The target is a glutathione transferase from Williamsia, or possibly one domain of it.

Target sequence: MNEKVFHIAFADDWEGAQRFGEYEVSTRGKTLDDVGYIHATTEDKICQTASTVYQDAGLPLVALVIDCQALRAAGGSIAWDDHEQQAAPHAQRPRIMGPLPVDSDVVEPHTLVETSPGEWILG

Starting nanobody, numbered sequentially along the chain: QVQLQESGGGLVQAGGSLRLSCAASGGTSLIAQMAWFRQAPGKAREFAAGIILIIGRTDYEDSVKGRFTISRDNAKNTMYLQMNSLKPEDTAVYYCAALLDYVDFSRISLSDVDYWGKGTQVTVSS

Folding the sequences together gives this model.
Amino acid sequence: MNEKVFHIAFADDWEGAQRFGEYEVSTRGKTLDDVGYIHATTEDKICQTASTVYQDAGLPLVALVIDCQALRAAGGSIAWDDHEQQAAPHAQRPRIMGPLPVDSDVVEPHTLVETSPGEWILG
Amino acid sequence: QVQLQESGGGLVQAGGSLRLSCAASGGTSLIAQMAWFRQAPGKAREFAAGIILIIGRTDYEDSVKGRFTISRDNAKNTMYLQMNSLKPEDTAVYYCAALLDYVDFSRISLSDVDYWGKGTQVTVSS
């Protein structure tokens, strides 16, 4: 089963990565070097993350849909950490431990649009 | 592996001030949000104040808003809670909390917290 993880990016940061061949931005413009990883989430937490971190940014967003198998095949890695007290599979939190390739087999951008305050959809 | 150590609790008269500290160690780069919870005698532990570390945005429970201020010193991996105009109803054990992912503080629950401190007692006398 192919698992997907999601990263919320400013559209301009993803567009800029096309020129450099890889994407190295984590949350709100902080870089991989600043944070140590690229923040990722599961599909069910996209709206919460967008509302919590990005709602006041006023800039176009994309959700980068990342194929976990394809990323690993390209030499990348994803760390998963569980909530220590709950050890439930649904509590796992992904982190991308290196840059993302600008490769459509690995990363597919989808427009992320706020349709009403606090409500977001993927295009 | 994140460890949280609170300090700064004590006894203070109503109208007084206290500053709590929470020092974080071990895996601190993984922390997305930090918060203070408090538990008054005979009551449930409840959210008091929180901070989203990457953007510095803070949020407060209504009864402490305007009186409590949360801040962080990134170089020291330490979060602070400045408590002014203290009231007897602020008497509680105050717990430092660390979260490894983002949650809306208005909907935060105890199960969202990944690491807890051991707590520090604040007692406000009339």

All structures and binding effects here are computed rather than measured, and may be mistaken.

The first mutant is Ile55Thr + Tyr102Gln. The binder's Ile55, in CDR2, rests against target Arg28, while Tyr102, in CDR3, lies against target His39, Thr52 and Val53 and hydrogen-bonds through its backbone to Gln48. The pair is a large predicted loss for binding. No reliable complex emerges, perhaps because glutamine cannot replace the broad aromatic surface, and the starting design remains the baseline.

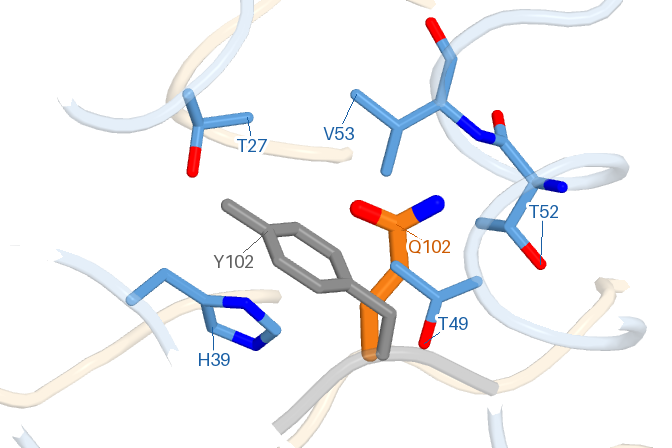
Tyr102Gln overlaid on the baseline pose near target His39, Thr52 and Val53, with the old side chain gray, the new one orange and target residues blue. The close-ups each come from a single predicted structure, whose polar contacts are dashed; only those that persist from model to model count as bonds in the text.

Ile52Leu + Ile54Met + Asp101Arg alters two CDR2 residues, Ile52 against target Thr52 and Ile54 against target Thr27 and Lys30. In CDR3, Asp101 hydrogen-bonds to target His39 and touches Arg93. For this mutant, predicted affinity declines sharply. The model cannot place the binder with confidence, and a new positive charge beside target Arg93 is one plausible cause.

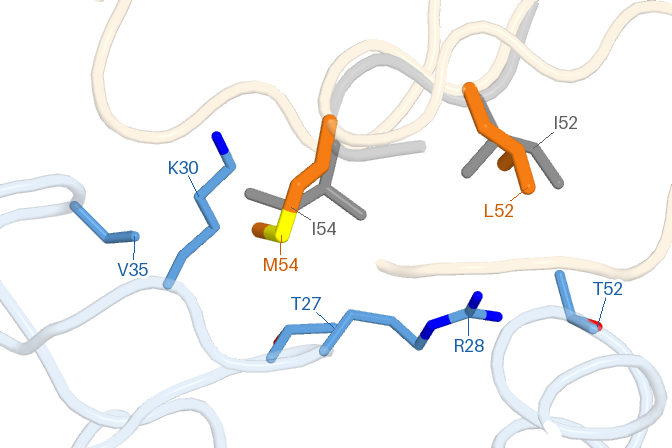
Ile54Met and Ile52Leu overlaid on the baseline pose near target Thr27, Lys30 and Thr52.

Ile54Leu + Arg107Asp swaps the residue against target Thr27 and Lys30 for its isomer and reverses a CDR3 charge that has no lasting target contact. Following these mutations, modelled binding is greatly reduced. The pose becomes uncertain, which could reflect either the shifted branch point at 54 or an indirect effect on CDR3.

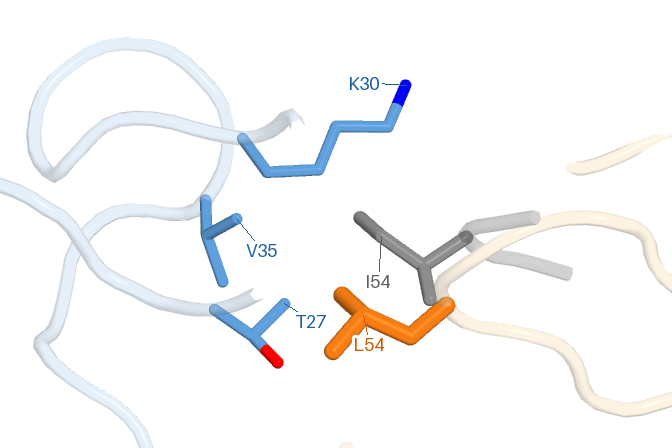
Ile54Leu beside target Thr27, Lys30 and Val35.

Ser29Ile + Val113Ser changes two peripheral residues: Ser29 in CDR1 grazes target Val35 and Tyr37, and Val113 in CDR3 grazes target His83. The prediction is a heavy loss for binding. No dependable pose is found, and such light contacts do not explain why.

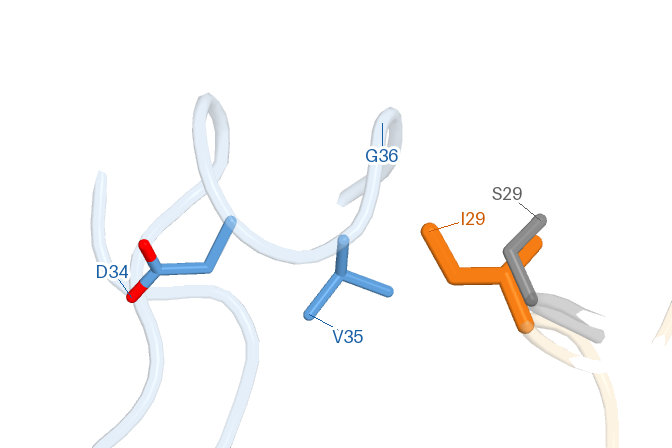
Ser29Ile beside target Asp34, Val35 and Gly36.

In Leu30Glu + Ile54Tyr, the residues replaced are CDR1's Leu30, against target Arg95, and Ile54, against target Thr27 and Lys30. Computed affinity falls steeply. Although glutamate might have paired with the arginine, no convincing complex forms. Lost hydrophobic contact at 30 or excess bulk at 54 may be responsible.

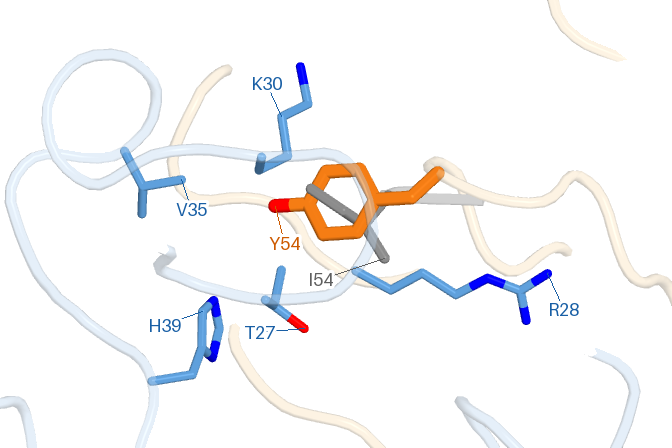
Ile54Tyr among target Thr27, Arg28, Lys30, Val35 and His39.

Ser29Leu + Ile54Asn + Leu100Asn revisits the binder positions near target Val35 and Thr27, and also replaces CDR3's Leu100, which leans on target Arg93. With these mutations, predicted binding is much weaker. The binder has no well-defined placement, possibly because nonpolar contacts at 54 and 100 are given up together.

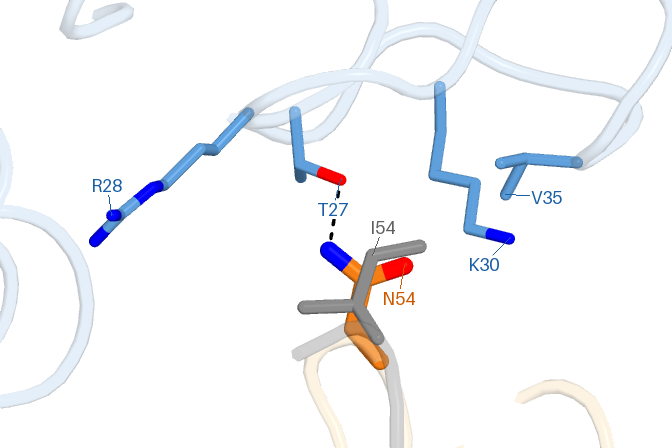
Ile54Asn near target Thr27, Arg28, Lys30 and Val35.

Ser29Asn + Ile54Val lengthens the polar side chain that skims target Val35 and Tyr37 and shortens the one against target Thr27 and Lys30. This is a predicted gain for binding, and the mutant becomes the baseline. Asn29 hydrogen-bonds to the backbone of target Val35, Val54 adds target Arg28 to its existing contacts, and the binder's Tyr102 now reaches target Thr27. Valine keeps isoleucine's β-branching, which leucine, methionine, tyrosine and asparagine lack. That shape may matter, although neither mutation is tested alone.

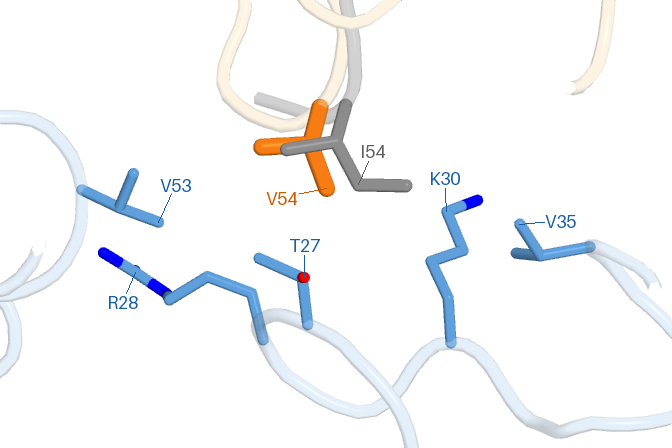
Ile54Val among target Thr27, Arg28, Lys30, Val35 and Val53.

Ile55Glu + Arg57Ser + Leu110Ser replaces Ile55, against target Arg28, and CDR2's Arg57, which hydrogen-bonds to the backbone of target Thr52. Leu110 in CDR3 makes no persistent contact. For this mutant, expected affinity drops severely. The complex is poorly defined. Serine is probably too short to keep the arginine's bond, and Glu55 may sit uncomfortably near target Asp56.

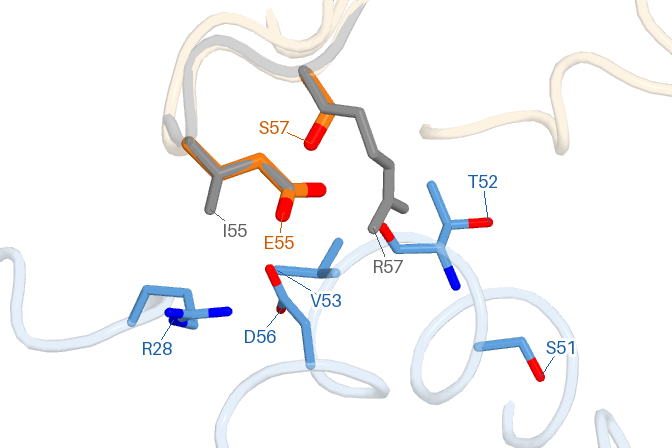
Ile55Glu and Arg57Ser overlaid on the baseline pose near target Arg28, Thr52 and Asp56.

Tyr102Gln + Asp104Tyr removes the ring lying against target Thr27, His39, Thr52 and Val53 and adds one where Asp104 brushes target Gln48 and Thr52. Following the exchange, modelled binding is greatly diminished. As with the earlier Gln102 mutant, no trustworthy pose remains, which suggests that a ring two positions along cannot stand in for Tyr102.

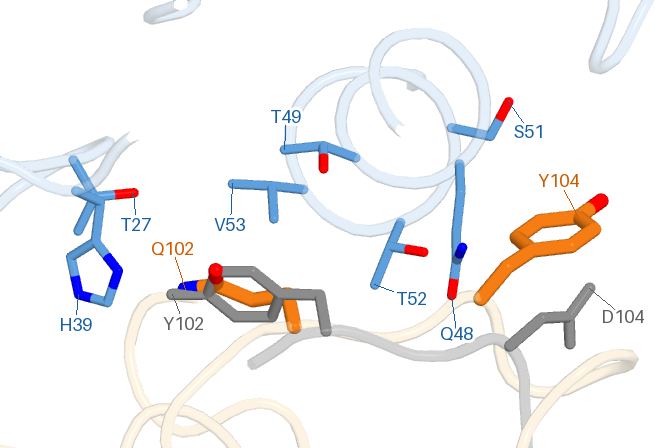
Tyr102Gln and Asp104Tyr near target His39, Gln48, Thr52 and Val53.

Asn29Asp + Leu30Val changes CDR1, where Asn29 bonds to the backbone of target Val35 and Leu30 contacts target Tyr37 and Arg95. The pair is a large computed loss. The model settles on no clear arrangement. Aspartate lacks asparagine's hydrogen-bond donor and valine has less reach than leucine, so either could contribute.

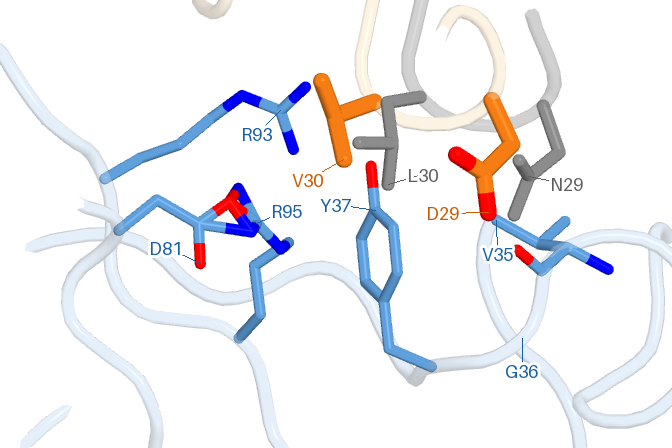
Leu30Val and Asn29Asp near target Val35, Tyr37 and Arg95.

Ala32Leu + Ile55Asn + Val103Ile spans all three CDRs. Ala32 has no stable target contact, Ile55 rests on target Arg28, and Val103 sits against target Gln48. Predicted affinity improves, making this the baseline. The binder shifts, and Leu32 meets target Lys30 and His39. Asn55 hydrogen-bonds to target Asp56 and the backbone of Thr52, while Ile103 only skims Gln48.

Elsewhere, Tyr102 gains a hydrogen bond to target Thr27, which Val54 leaves. Asn29 trades its bond to target Val35 for a backbone bond to Lys30, and Leu30 moves from target Arg95 to Val35. New nonpolar contact at 32 and hydrogen bonding at 55 are likely contributors, though their effects cannot be separated.

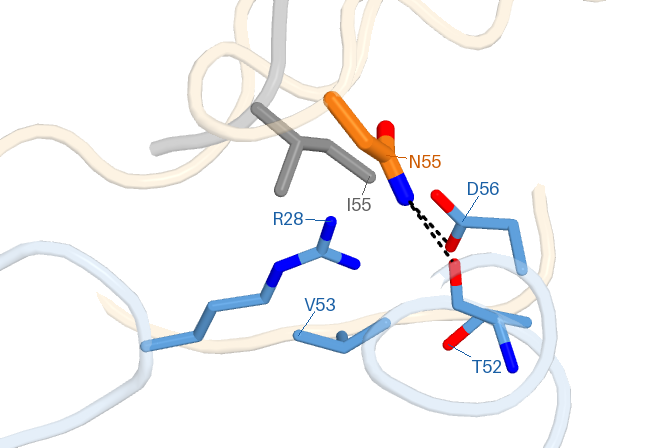
Ile55Asn near target Arg28, Thr52, Val53 and Asp56.

Arg57Gln + Asp104Asn neutralizes two binder residues facing a target helix. Arg57 now bonds to the backbone of target Ser51 and lies along Thr52, and Asp104 rests against target Gln48. After these mutations, predicted binding is reduced. Gln57 just grazes Thr52, and Asn104 just grazes Gln48. Glutamine, like serine, may lack the reach to bond to the helix backbone.

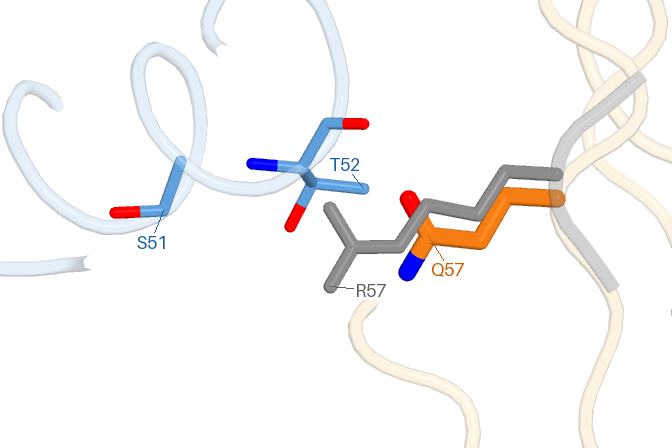
Arg57Gln beside target Ser51 and Thr52.

Asn29Leu + Val54Asn + Gly56Asp replaces Asn29, whose backbone bonds to target Lys30, Val54, against target Arg28, and CDR2's Gly56, which has no regular target contact. The combination is a major predicted loss. Leu29 merely brushes target Tyr37, and the new aspartate finds no partner. Asn54 bonds to the backbone of target Arg28 and Asp101 forms a salt bridge with target Lys45, but Asn55 and Tyr102 loosen against target Asp56 and Thr27, respectively. The new polar bonds apparently do not repay the lost close fit.

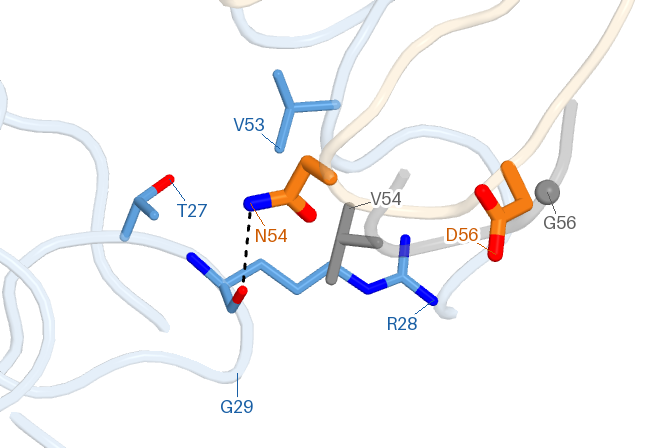
Val54Asn and Gly56Asp near target Thr27, Arg28 and Gly29.

Asp101Glu + Ile103Thr changes the flanks of Tyr102, where Asp101 touches target Arg93 and Ile103 lightly meets target Gln48. For this mutant, computed affinity rises, and it becomes the baseline. Glu101 hydrogen-bonds to target His39 and forms salt bridges with Arg93 and Arg95, while Thr103 stays peripheral. The extra methylene probably brings the carboxylate within reach of both arginines, a reading consistent with the poor prediction for the Arg101 mutant.

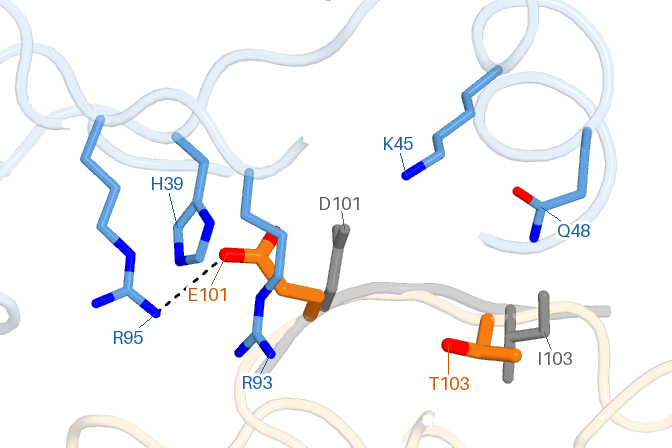
Asp101Glu and Ile103Thr near target His39, Gln48, Arg93 and Arg95.

Ile31Phe + Asn55Asp enlarges a CDR1 residue that grazes target Lys30 and alters Asn55, which bonds to target Asp56 and the backbones of Thr52 and Val53. Following these mutations, modelled binding is sharply reduced. Phe31 still only grazes Lys30, and Asp55 trades the amide's bonds for a salt bridge with target Arg28. The binder shifts, Ile52 and Arg57 lose their close contact with target Thr52, and Tyr102 loses its bond to target Thr27. A carboxylate cannot donate those hydrogen bonds and is likely repelled by target Asp56.

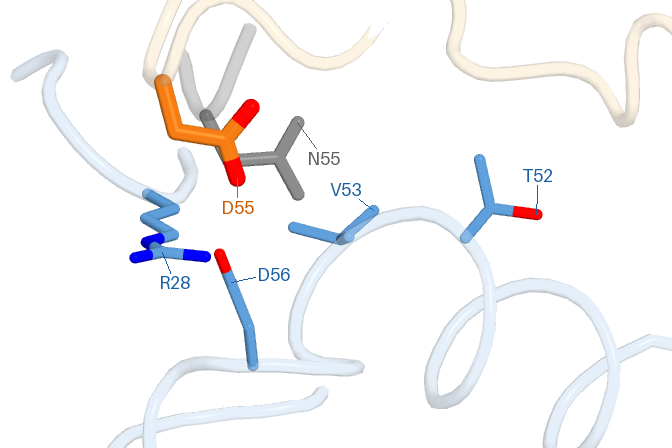
Asn55Asp near target Arg28, Thr52, Val53 and Asp56.

The best design overall carries Ser29Asn + Ala32Leu + Ile54Val + Ile55Asn + Asp101Glu + Val103Thr. It is predicted to bind far better than the starting nanobody, with a confidently modelled interface.

Final sequence: QVQLQESGGGLVQAGGSLRLSCAASGGTNLILQMAWFRQAPGKAREFAAGIILVNGRTDYEDSVKGRFTISRDNAKNTMYLQMNSLKPEDTAVYYCAALLEYTDFSRISLSDVDYWGKGTQVTVSS

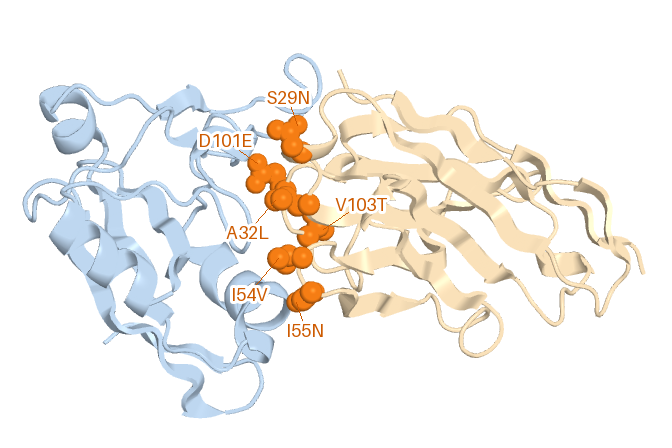
The final complex, with the target pale blue, the binder pale orange and side chains that differ from the start as orange spheres.

Because every mutant combines changes, preferences at single positions are inferences. In CDR3, the predictions favor a long acidic side chain at 101 for target His39, Arg93 and Arg95, and tyrosine at 102 against target Thr27 and Val53. Asp104 rests on target Gln48, and the unaltered Asp114 engages target His83 and Arg93 despite lying near target Asp81.

In CDR2, they favor β-branched hydrophobic residues, with Ile52 against target Thr52 and Val54 against target Arg28. A neutral amide at 55 and a long arginine at 57 supply hydrogen bonds to the target helix around Ser51 to Asp56. In CDR1, they favor asparagine at 29, bonding to target Lys30 and Asp34, and leucines at 30 and 32 to cover target Val35, Lys30 and His39.

The predictions argue against hydrophobic or acidic residues at 29, bulky or polar ones at 54, acids at 55, shorter side chains at 57, a positive charge at 101 and loss of the ring at 102. A new salt bridge appears worthwhile only when the surrounding contacts survive it.